The target was a CHAP domain-containing protein from Rhodospirillales, with this sequence: MRNQAITKRCRWRLSVLALTALGAAGCGPTLEPPQVEPRYSGVFLDITGPNPSRPTFLYDGAQCVPYARLVSGIELYGDAYSWWDGAAGRYQRGPLPAPGAVLVLSQTDRLRSGHVAVVSQVLNSREILVSHANWIPGQVLENQAVFDASPNNDWTMPRFYNLEHQVYGSIYPAHGFIYNVAAQGSLPPLVSGLTP

Its binding site combined a largely nonpolar helix with neighbouring strands and loops. The binder was a nanobody, which began as: QVQLQESGGGLVQPGGSLRLSCAASGVTSNIGIMSWVRQAPGEGREWVSDIAILNGKTFYADSVKGRFTIARDNVKNTLYLLMDSLKSDDTAVYYCARLGNPLSRGRVSAIDHWGQGTQVTVSS

Backbone model:
């Protein structure tokens, strides 16, 4: 219905180094999101309360990490980009979304600390809803739609639905998902007494 | 669209127990924080307890810690407040509520959805 097949063929001039790069890089253009509005296109929560004449966020630095930790139960700390490596040996990680899993965006020039978002619902193989803080500075968004534009459906190329402009935004590279499931042989999670 | 309906209030003697229930309906996330808040006669609203829906982590106001237990039945989508060792100071209307910003938990101003309330009266 909303998913598009990956149909574009790669056109490469092969060499020894190019063969290695082809194997690592993948092929084909990114998929375009569906042209219809997504289900549950996001619920904007205005945390400034009922006083619209002076919009003030209730918490300066309503930040994605403390939010994700609180609502997912995944006890990781530090900047968002460090969560992927920080989960190794403690939590299971994978390429597929699940409710309650944390989507981890990579550090980039546009996201110098990275970003984390909690999956609230999986709609289909390429569409999820996430709830997270500080995607819009200082605000919590619930049920924002995210589309996976990656050719192989490995969630490395998510696009977030911009509710104000009613379009999907540009690609934000992602590592994948952290699950609130202990990695086999892992140490117990840290106790909840640690603060952000 | 979220609708919250409390039940289970009533009259009880000091030292007694009650269980409050809150049925939730509407389009809601399976992520977030649910709360109990109370309002005694002539007073402002006081936060009582929170539960993080997905992971079950609980939080309590100092005034009720050790006496009250918040719980949620994910199958029935029902929130509970088990109140033990009730005191006259616990007399209030009790509201089931949903927290809009989980980072503001423990603050009444952060609540974006309220139930109708159920009366609890503790008197000898």
């Amino acid at each position: 219905m909303r998913n598009q097949a990956i149909t574009k063929r790669c056109r490469w001039r092969l060499s020894v180094l190019a063969l290695t790069a082809l194997g690592a890089a993948g092929c084909g253009p990114t998929l375009e999101p569906p042209q219809v509005e997504p289900r549950y296109s996001g619920v904007f929560l205005d945390i400034t309360g009922p006083n619209p004449s002076r919009p003030t966020f209730l918490y300066d630095g309503a930040q994605c990490v403390p939010y994700a930790r609180l609502v997912s139960g995944i006890e990781l700390y530090g900047d968002a980009y460090s969560w992927w490596d920080g989960a190794a040996g403690r939590y299971q990680r994978g390429p597929l979304p699940a409710p309650g899993a944390v989507l981890v965006l990579s550090q980039t020039d546009r996201l110098r600390s990275g970003h984390v978002a909690v999956v609230s619902q999986v709609l289909n193989s390429r569409e999820i809803l996430v709830s997270h803080a500080n995607w819009i500075p200082g605000q919590v968004l619930e049920n924002q739609a995210v589309f996976d534009a990656s050719p192989n459906n490995d969630w490395t190329m998510p696009r977030f639905y911009n509710l104000e402009h009613q379009v999907y935004g540009s690609i934000y590279p992602a590592h994948g998902f952290i699950y609130n499931v202990a990695a086999q042989g892992s140490l117990p999670p840290l106790v909840s007494g640690l603060t952000p | 669209q979220v609708q919250l309906q409390e039940s289970g209030g009533g009259l009880v003697q000091p030292g007694g127990s009650l269980r409050l229930s809150c049925a939730a309906s509407g389009v809601t996330s399976n992520i977030g924080i649910m709360s109990w808040v109370r309002q005694a006669p002539g007073e402002g609203r006081e936060w009582v307890s929170d539960i993080a829906i997905l992971n079950g982590k609980t939080f309590y106001a100092d005034s009720v810690k050790g006496r009250f237990t918040i719980a949620r039945d994910n199958v029935k989508n029902t929130l509970y407040l088990l109140m033990d060792s009730l005191k006259s100071d616990d007399t209030a209307v009790y509201y089931c509520a949903r927290l809009g910003n989980p980072l503001s938990r423990g603050r009444v101003s952060a609540i974006d959805h309220w139930g109708q309330g159920t009366q609890v009266t503790v008197s000898s």

Every structure and every effect on binding described here was predicted by computation, not measured. Residues are numbered sequentially along each chain, not by an antibody scheme.

Initially, binder Ile33, Phe59, Pro102 and Leu103 lay against the target helix running from Pro66 to Ser72. Binder Ile31 reached from that helix to the strands, where binder Asn30 hydrogen-bonded to the backbone of target Ser120.

The first candidate carried Gly100Asn in CDR3, where the glycine only grazed target Val140. Predicted affinity fell, and the starting design remained the current lead. No reliable binding arrangement emerged, perhaps because the loop needed glycine's small size or backbone freedom.

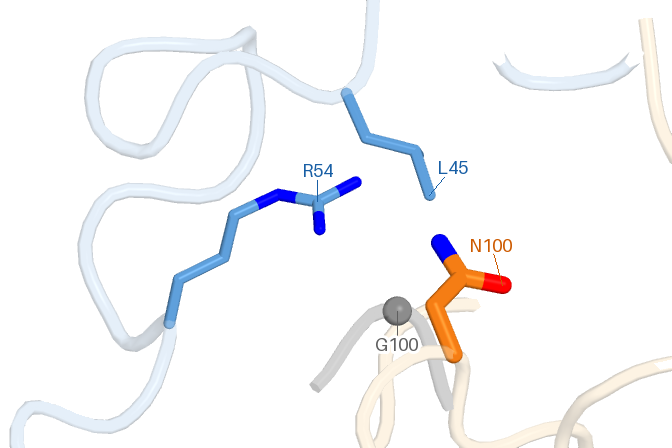
Gly100Asn is shown with the old residue in gray, the new one in orange, and target Leu45 and Arg54 in blue. These views use one predicted model apiece and draw its polar contacts as dashes; the text follows the consensus of the predictions, so the two can differ.

In CDR2, Asn55Tyr replaced an asparagine that hydrogen-bonded to the backbone of target Leu70 and touched Gly73. Predicted affinity rose, making this the current lead. The binder shifted, and the tyrosine kept the hydrogen bond while lying against target Leu70, Val71, Ser72 and Gly73. Its broad ring probably covered the end of the helix more fully.

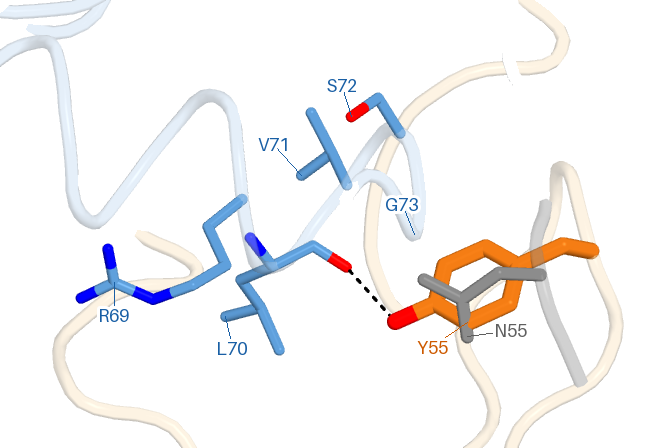
Asn55Tyr is shown with target residues Arg69 through Gly73.

Tyr55Leu then exchanged that ring, with its helix contacts and hydrogen bond, for an aliphatic side chain. Predicted affinity fell sharply, so tyrosine stayed. The variant could not be placed with confidence, suggesting that hydrophobicity alone was insufficient without a flat ring or a hydrogen-bonding group.

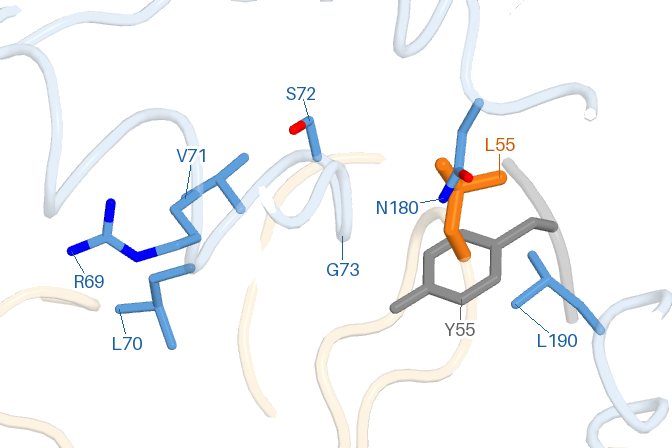
Tyr55Leu appears with target Arg69 through Gly73, Asn180 and Leu190.

Arg98Gln changed the CDR3 residue that formed a salt bridge with target Glu142. A large fall in predicted affinity followed, and arginine was retained. No dependable complex was obtained. Glutamine is shorter and neutral, and presumably could not replace the attraction between opposite charges.

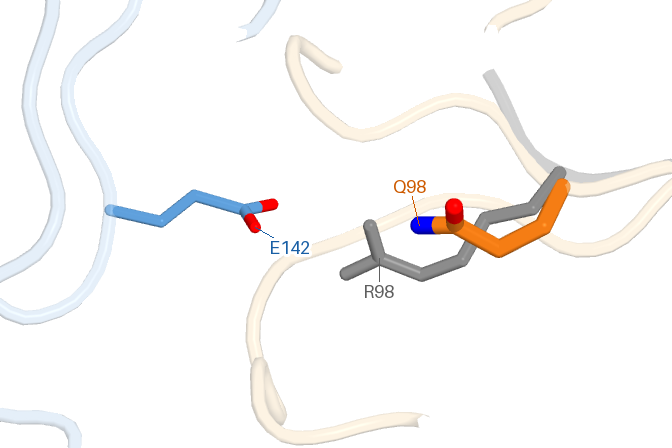
Arg98Gln is laid onto the earlier design's pose beside target Glu142.

Gly100Gln returned to the binder glycine that lightly brushed target Val140. Predicted affinity fell steeply, and the change was dropped. As with asparagine, the binding arrangement was uncertain, which strengthened the inference that this part of CDR3 had little tolerance for an added side chain.

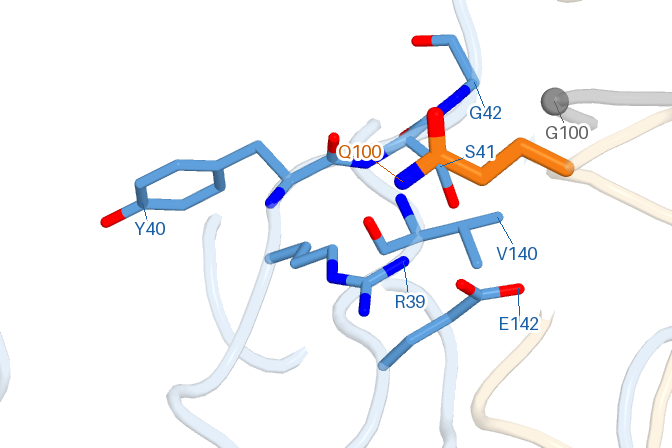
Gly100Gln is laid onto the earlier pose with target Arg39 through Gly42, Val140 and Glu142.

Further along CDR3, Ser104Lys replaced a serine with no consistent target contact. This candidate raised predicted affinity and became the current lead. The lysine just reached target Leu58, while the binder moved and its Ile33 lost contact with target Leu70. So faint a new contact did not explain the gain.

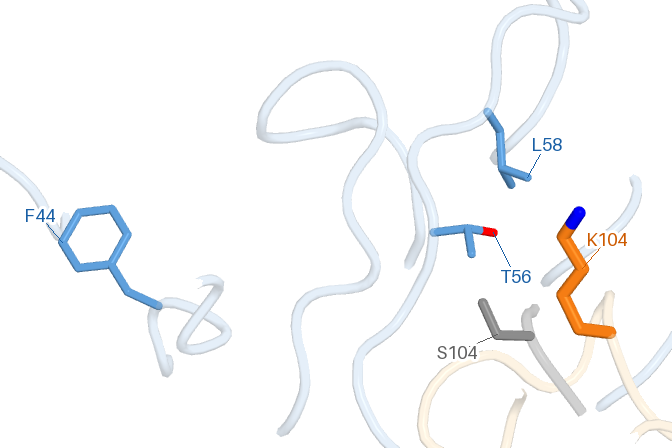
Ser104Lys is shown with target Phe44, Thr56 and Leu58.

Val27Ser altered a CDR1 valine that had touched target Tyr40 in the starting design but had no stable partner in the current lead. Predicted affinity fell, and valine was kept. The binder shifted, with serine also lacking a lasting contact, so the contacts left the loss unexplained.

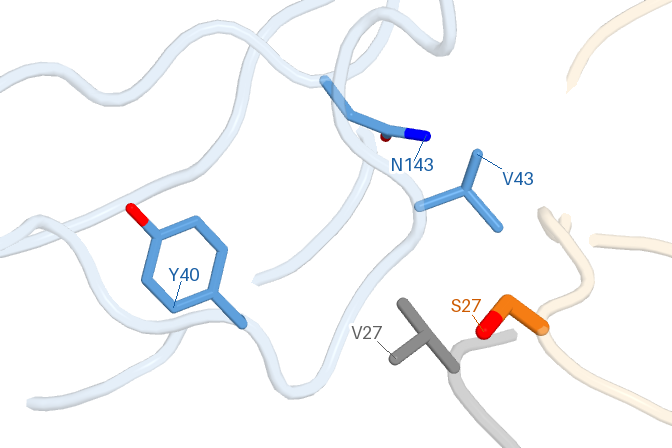
Val27Ser appears with target Tyr40, Val43 and Asn143.

Ala52Val enlarged a CDR2 residue that only skimmed target Leu70. The result was a rise in predicted affinity, and the change was carried forward. In the adjusted complex, the valine rested on target Val71 and binder Ile33 regained target Leu70. The extra methyl groups probably improved the fit against the nonpolar face of the helix.

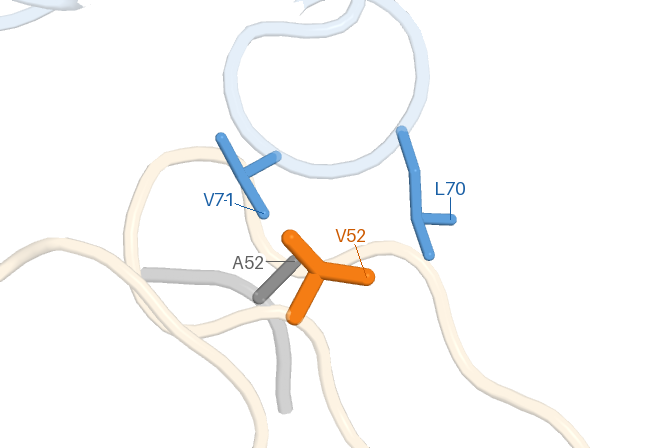
Ala52Val is shown with target Leu70 and Val71.

Nearby, Leu54Ile rearranged a binder side chain that lay against target Ser72 and Gly100. Predicted affinity fell, leaving the current lead unchanged. After a shift, isoleucine touched target Pro99 and Gly100 but no longer Ser72, while binder Ile31 gained target Val119. Branching next to the backbone may have made it harder to reach the helix end.

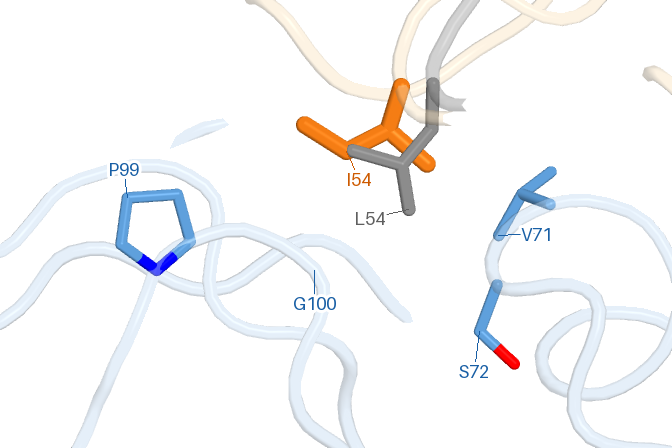
Leu54Ile appears with target Val71, Ser72, Pro99 and Gly100.

Leu54Val shortened the same leucine spanning target Ser72 and Gly100. Here the fall in predicted affinity was large, and leucine again stayed. The binder moved, and valine held only target Gly100. It probably combined isoleucine's awkward branching with a shorter reach.

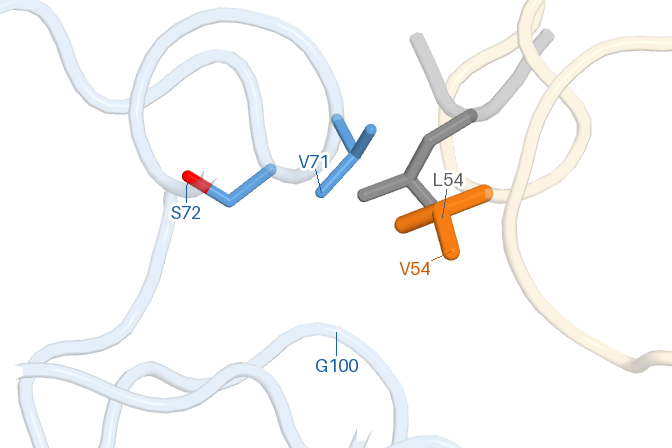
Leu54Val is shown with target Val71, Ser72 and Gly100.

In CDR1, Ile31Gln replaced a residue nestled among target Val71, Val118, Ser120 and Ser131. Predicted affinity fell greatly, and the candidate was set aside. It had no trustworthy placement on the target. A polar amide is costly to bury without hydrogen-bond partners, and likely suited the target's valines poorly.

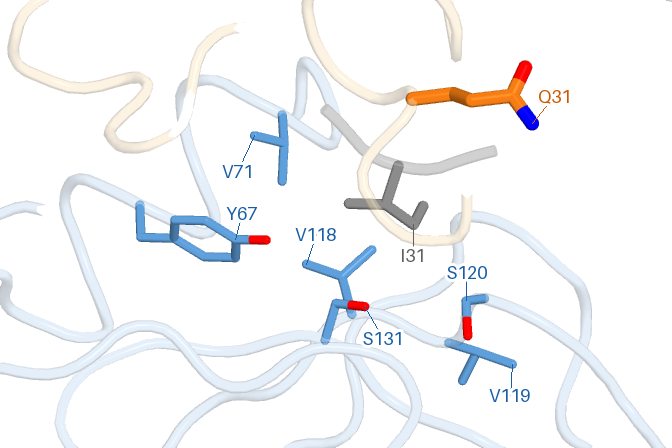
Ile31Gln is laid onto the earlier pose among target residues including Val71, Val118, Ser120 and Ser131.

Leu99Tyr changed a CDR3 residue that made no persistent contact with the target. Predicted affinity rose, and the tyrosine joined the current lead. It made no persistent contact either, although the binder shifted. An effect on loop shape was possible, but the contacts offered no explanation.

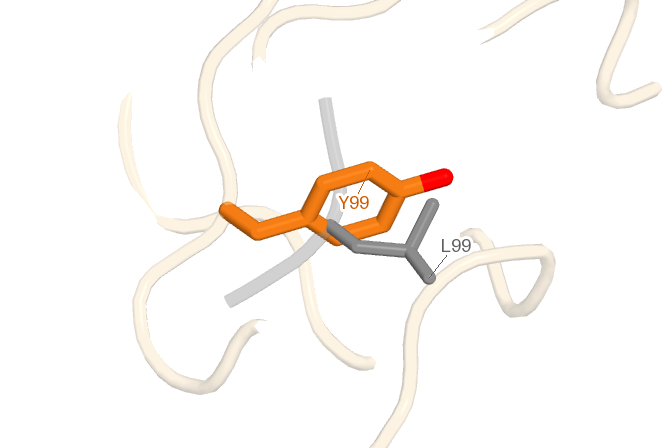
Leu99Tyr is shown with no target residue close enough to be drawn.

Tyr55Asn restored the original binder residue where tyrosine hydrogen-bonded to the backbone of target Leu70 and covered Val71, Ser72 and Gly73. With this reversal predicted affinity fell, so tyrosine was retained. In the shifted complex, asparagine merely grazed target Gly73, and binder Ile31 lost target Val71. The ring thus seemed to help seat CDR1 as well as CDR2.

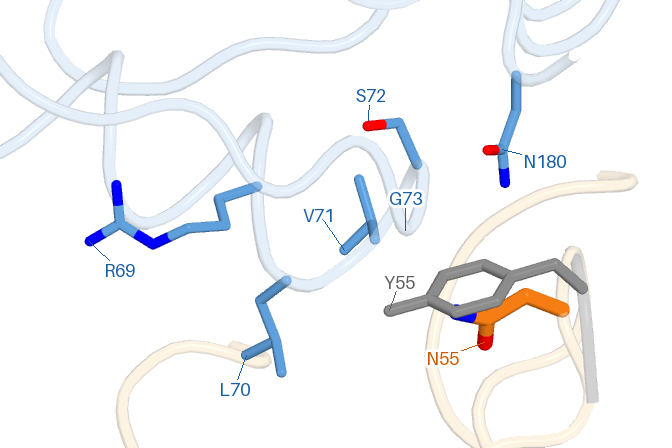
Tyr55Asn appears with target Arg69 through Gly73 and Asn180.

Leu103Trp enlarged the CDR3 side chain resting on target Ala62, Pro66 and Tyr67. Predicted affinity fell sharply, and the change was not kept. Tryptophan touched target Ile47, Gly61, Pro66 and Tyr67 and hydrogen-bonded to the Gly61 backbone. The binder also moved, so accommodating the bulky ring may have cost more than the new contacts supplied.

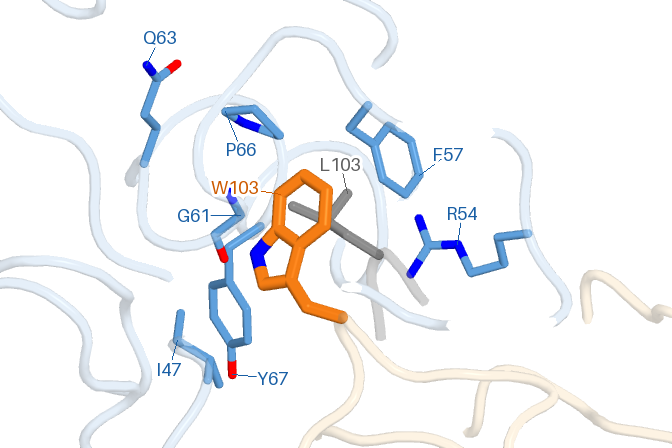
Leu103Trp is shown with target residues including Ile47, Gly61, Pro66 and Tyr67.

Leu54Phe put an aromatic ring in place of the CDR2 leucine touching target Ser72 and Gly100. Predicted affinity was essentially unchanged, and the current lead stood. With the binder repositioned, phenylalanine kept those contacts and added target Pro99. Like leucine, it is unbranched at its first side-chain carbon, which may explain why it was tolerated better than isoleucine or valine.

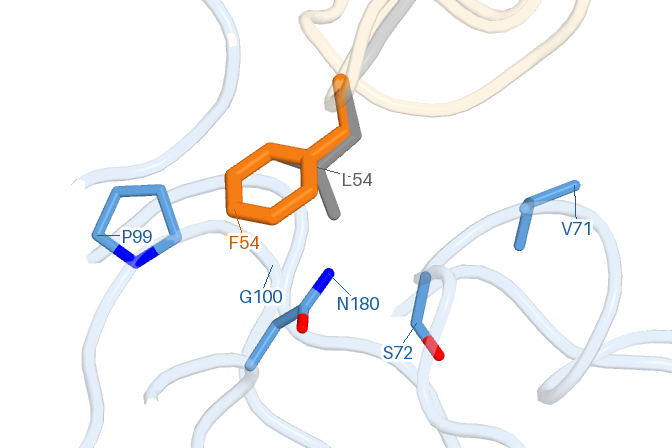
Leu54Phe is shown with the old binder laid onto the new pose, near target Ser72, Pro99 and Gly100.

Asp112Tyr replaced a CDR3 aspartate in marginal contact with target Gly42. Predicted affinity held about level, and aspartate stayed. The binder shifted, and tyrosine only brushed target Thr48 and Gly49, suggesting a peripheral position where neither side chain contributed much.

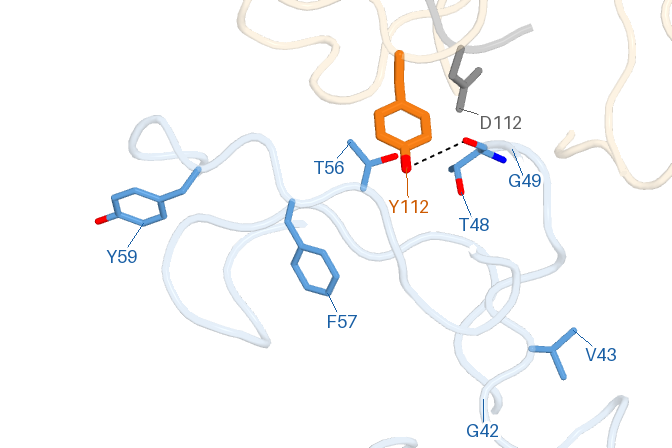
Asp112Tyr appears with target residues including Gly42, Thr48 and Gly49.

Pro102Val changed the CDR3 proline that sat against target Tyr67 and Val71. Predicted affinity fell, and proline was retained. In the altered arrangement, valine touched target Tyr67 and Leu70, while binder Leu103 lost target Tyr67. Proline's rigid ring had probably held the loop so that it and its neighbour met the helix together.

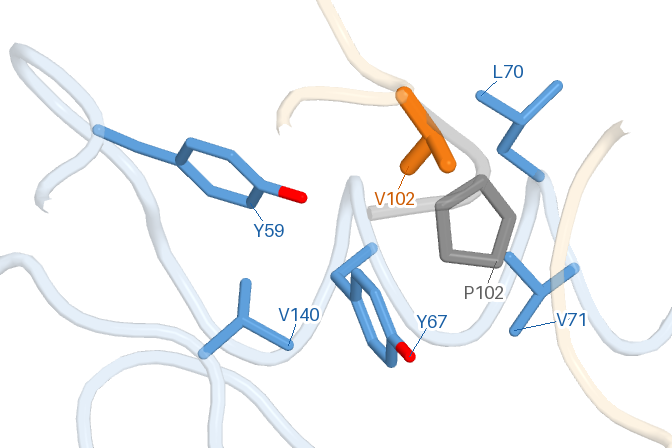
Pro102Val is shown with target residues including Tyr67, Leu70 and Val71.

The best design overall carried Ala52Val/Asn55Tyr/Leu99Tyr/Ser104Lys. Its predicted affinity was far above that of the start, and its interface was modelled with confidence. Its sequence was: QVQLQESGGGLVQPGGSLRLSCAASGVTSNIGIMSWVRQAPGEGREWVSDIVILYGKTFYADSVKGRFTIARDNVKNTLYLLMDSLKSDDTAVYYCARYGNPLKRGRVSAIDHWGQGTQVTVSS

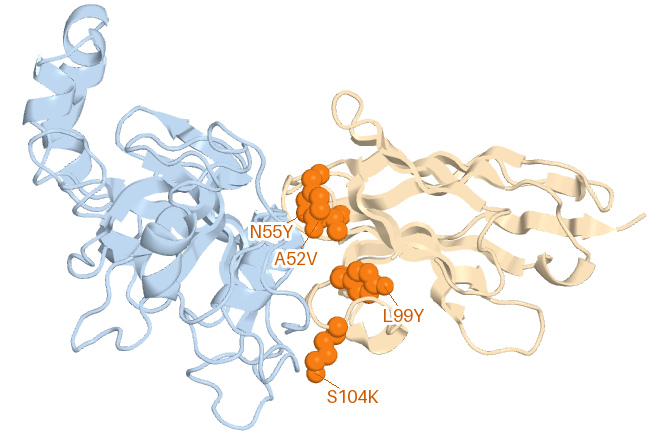
The whole final complex shows the target in pale blue, the binder in pale orange, and the side chains that differ from the start as orange spheres.

Taken together, the predictions favored a binder that covered the target helix with closely fitting nonpolar side chains. Binder Ile33 and Val52 met target Leu70 and Val71, while a rigid Pro102 and a medium-sized Leu103 in CDR3 met target Tyr67. Hydrophobic binder Ile31 linked the helix to the strands, and binder Asn101 rested on target Val140. At the helix end, the preferred binder residues were tyrosine at 55 and leucine or phenylalanine at 54. Polar anchors came from binder Arg98 pairing with target Glu142, and from binder Asn30 and Tyr55 hydrogen-bonding to the target backbone. Binder Val27, Tyr99 and Lys104 were also favored, for reasons their contacts did not reveal.

The predictions argued against replacing binder Gly100 with an amide-bearing residue, losing the charge at 98 or making 31 polar. They also disfavored branching next to the backbone at binder position 54, leucine or asparagine at 55, valine at 102 and the bulk of tryptophan at 103.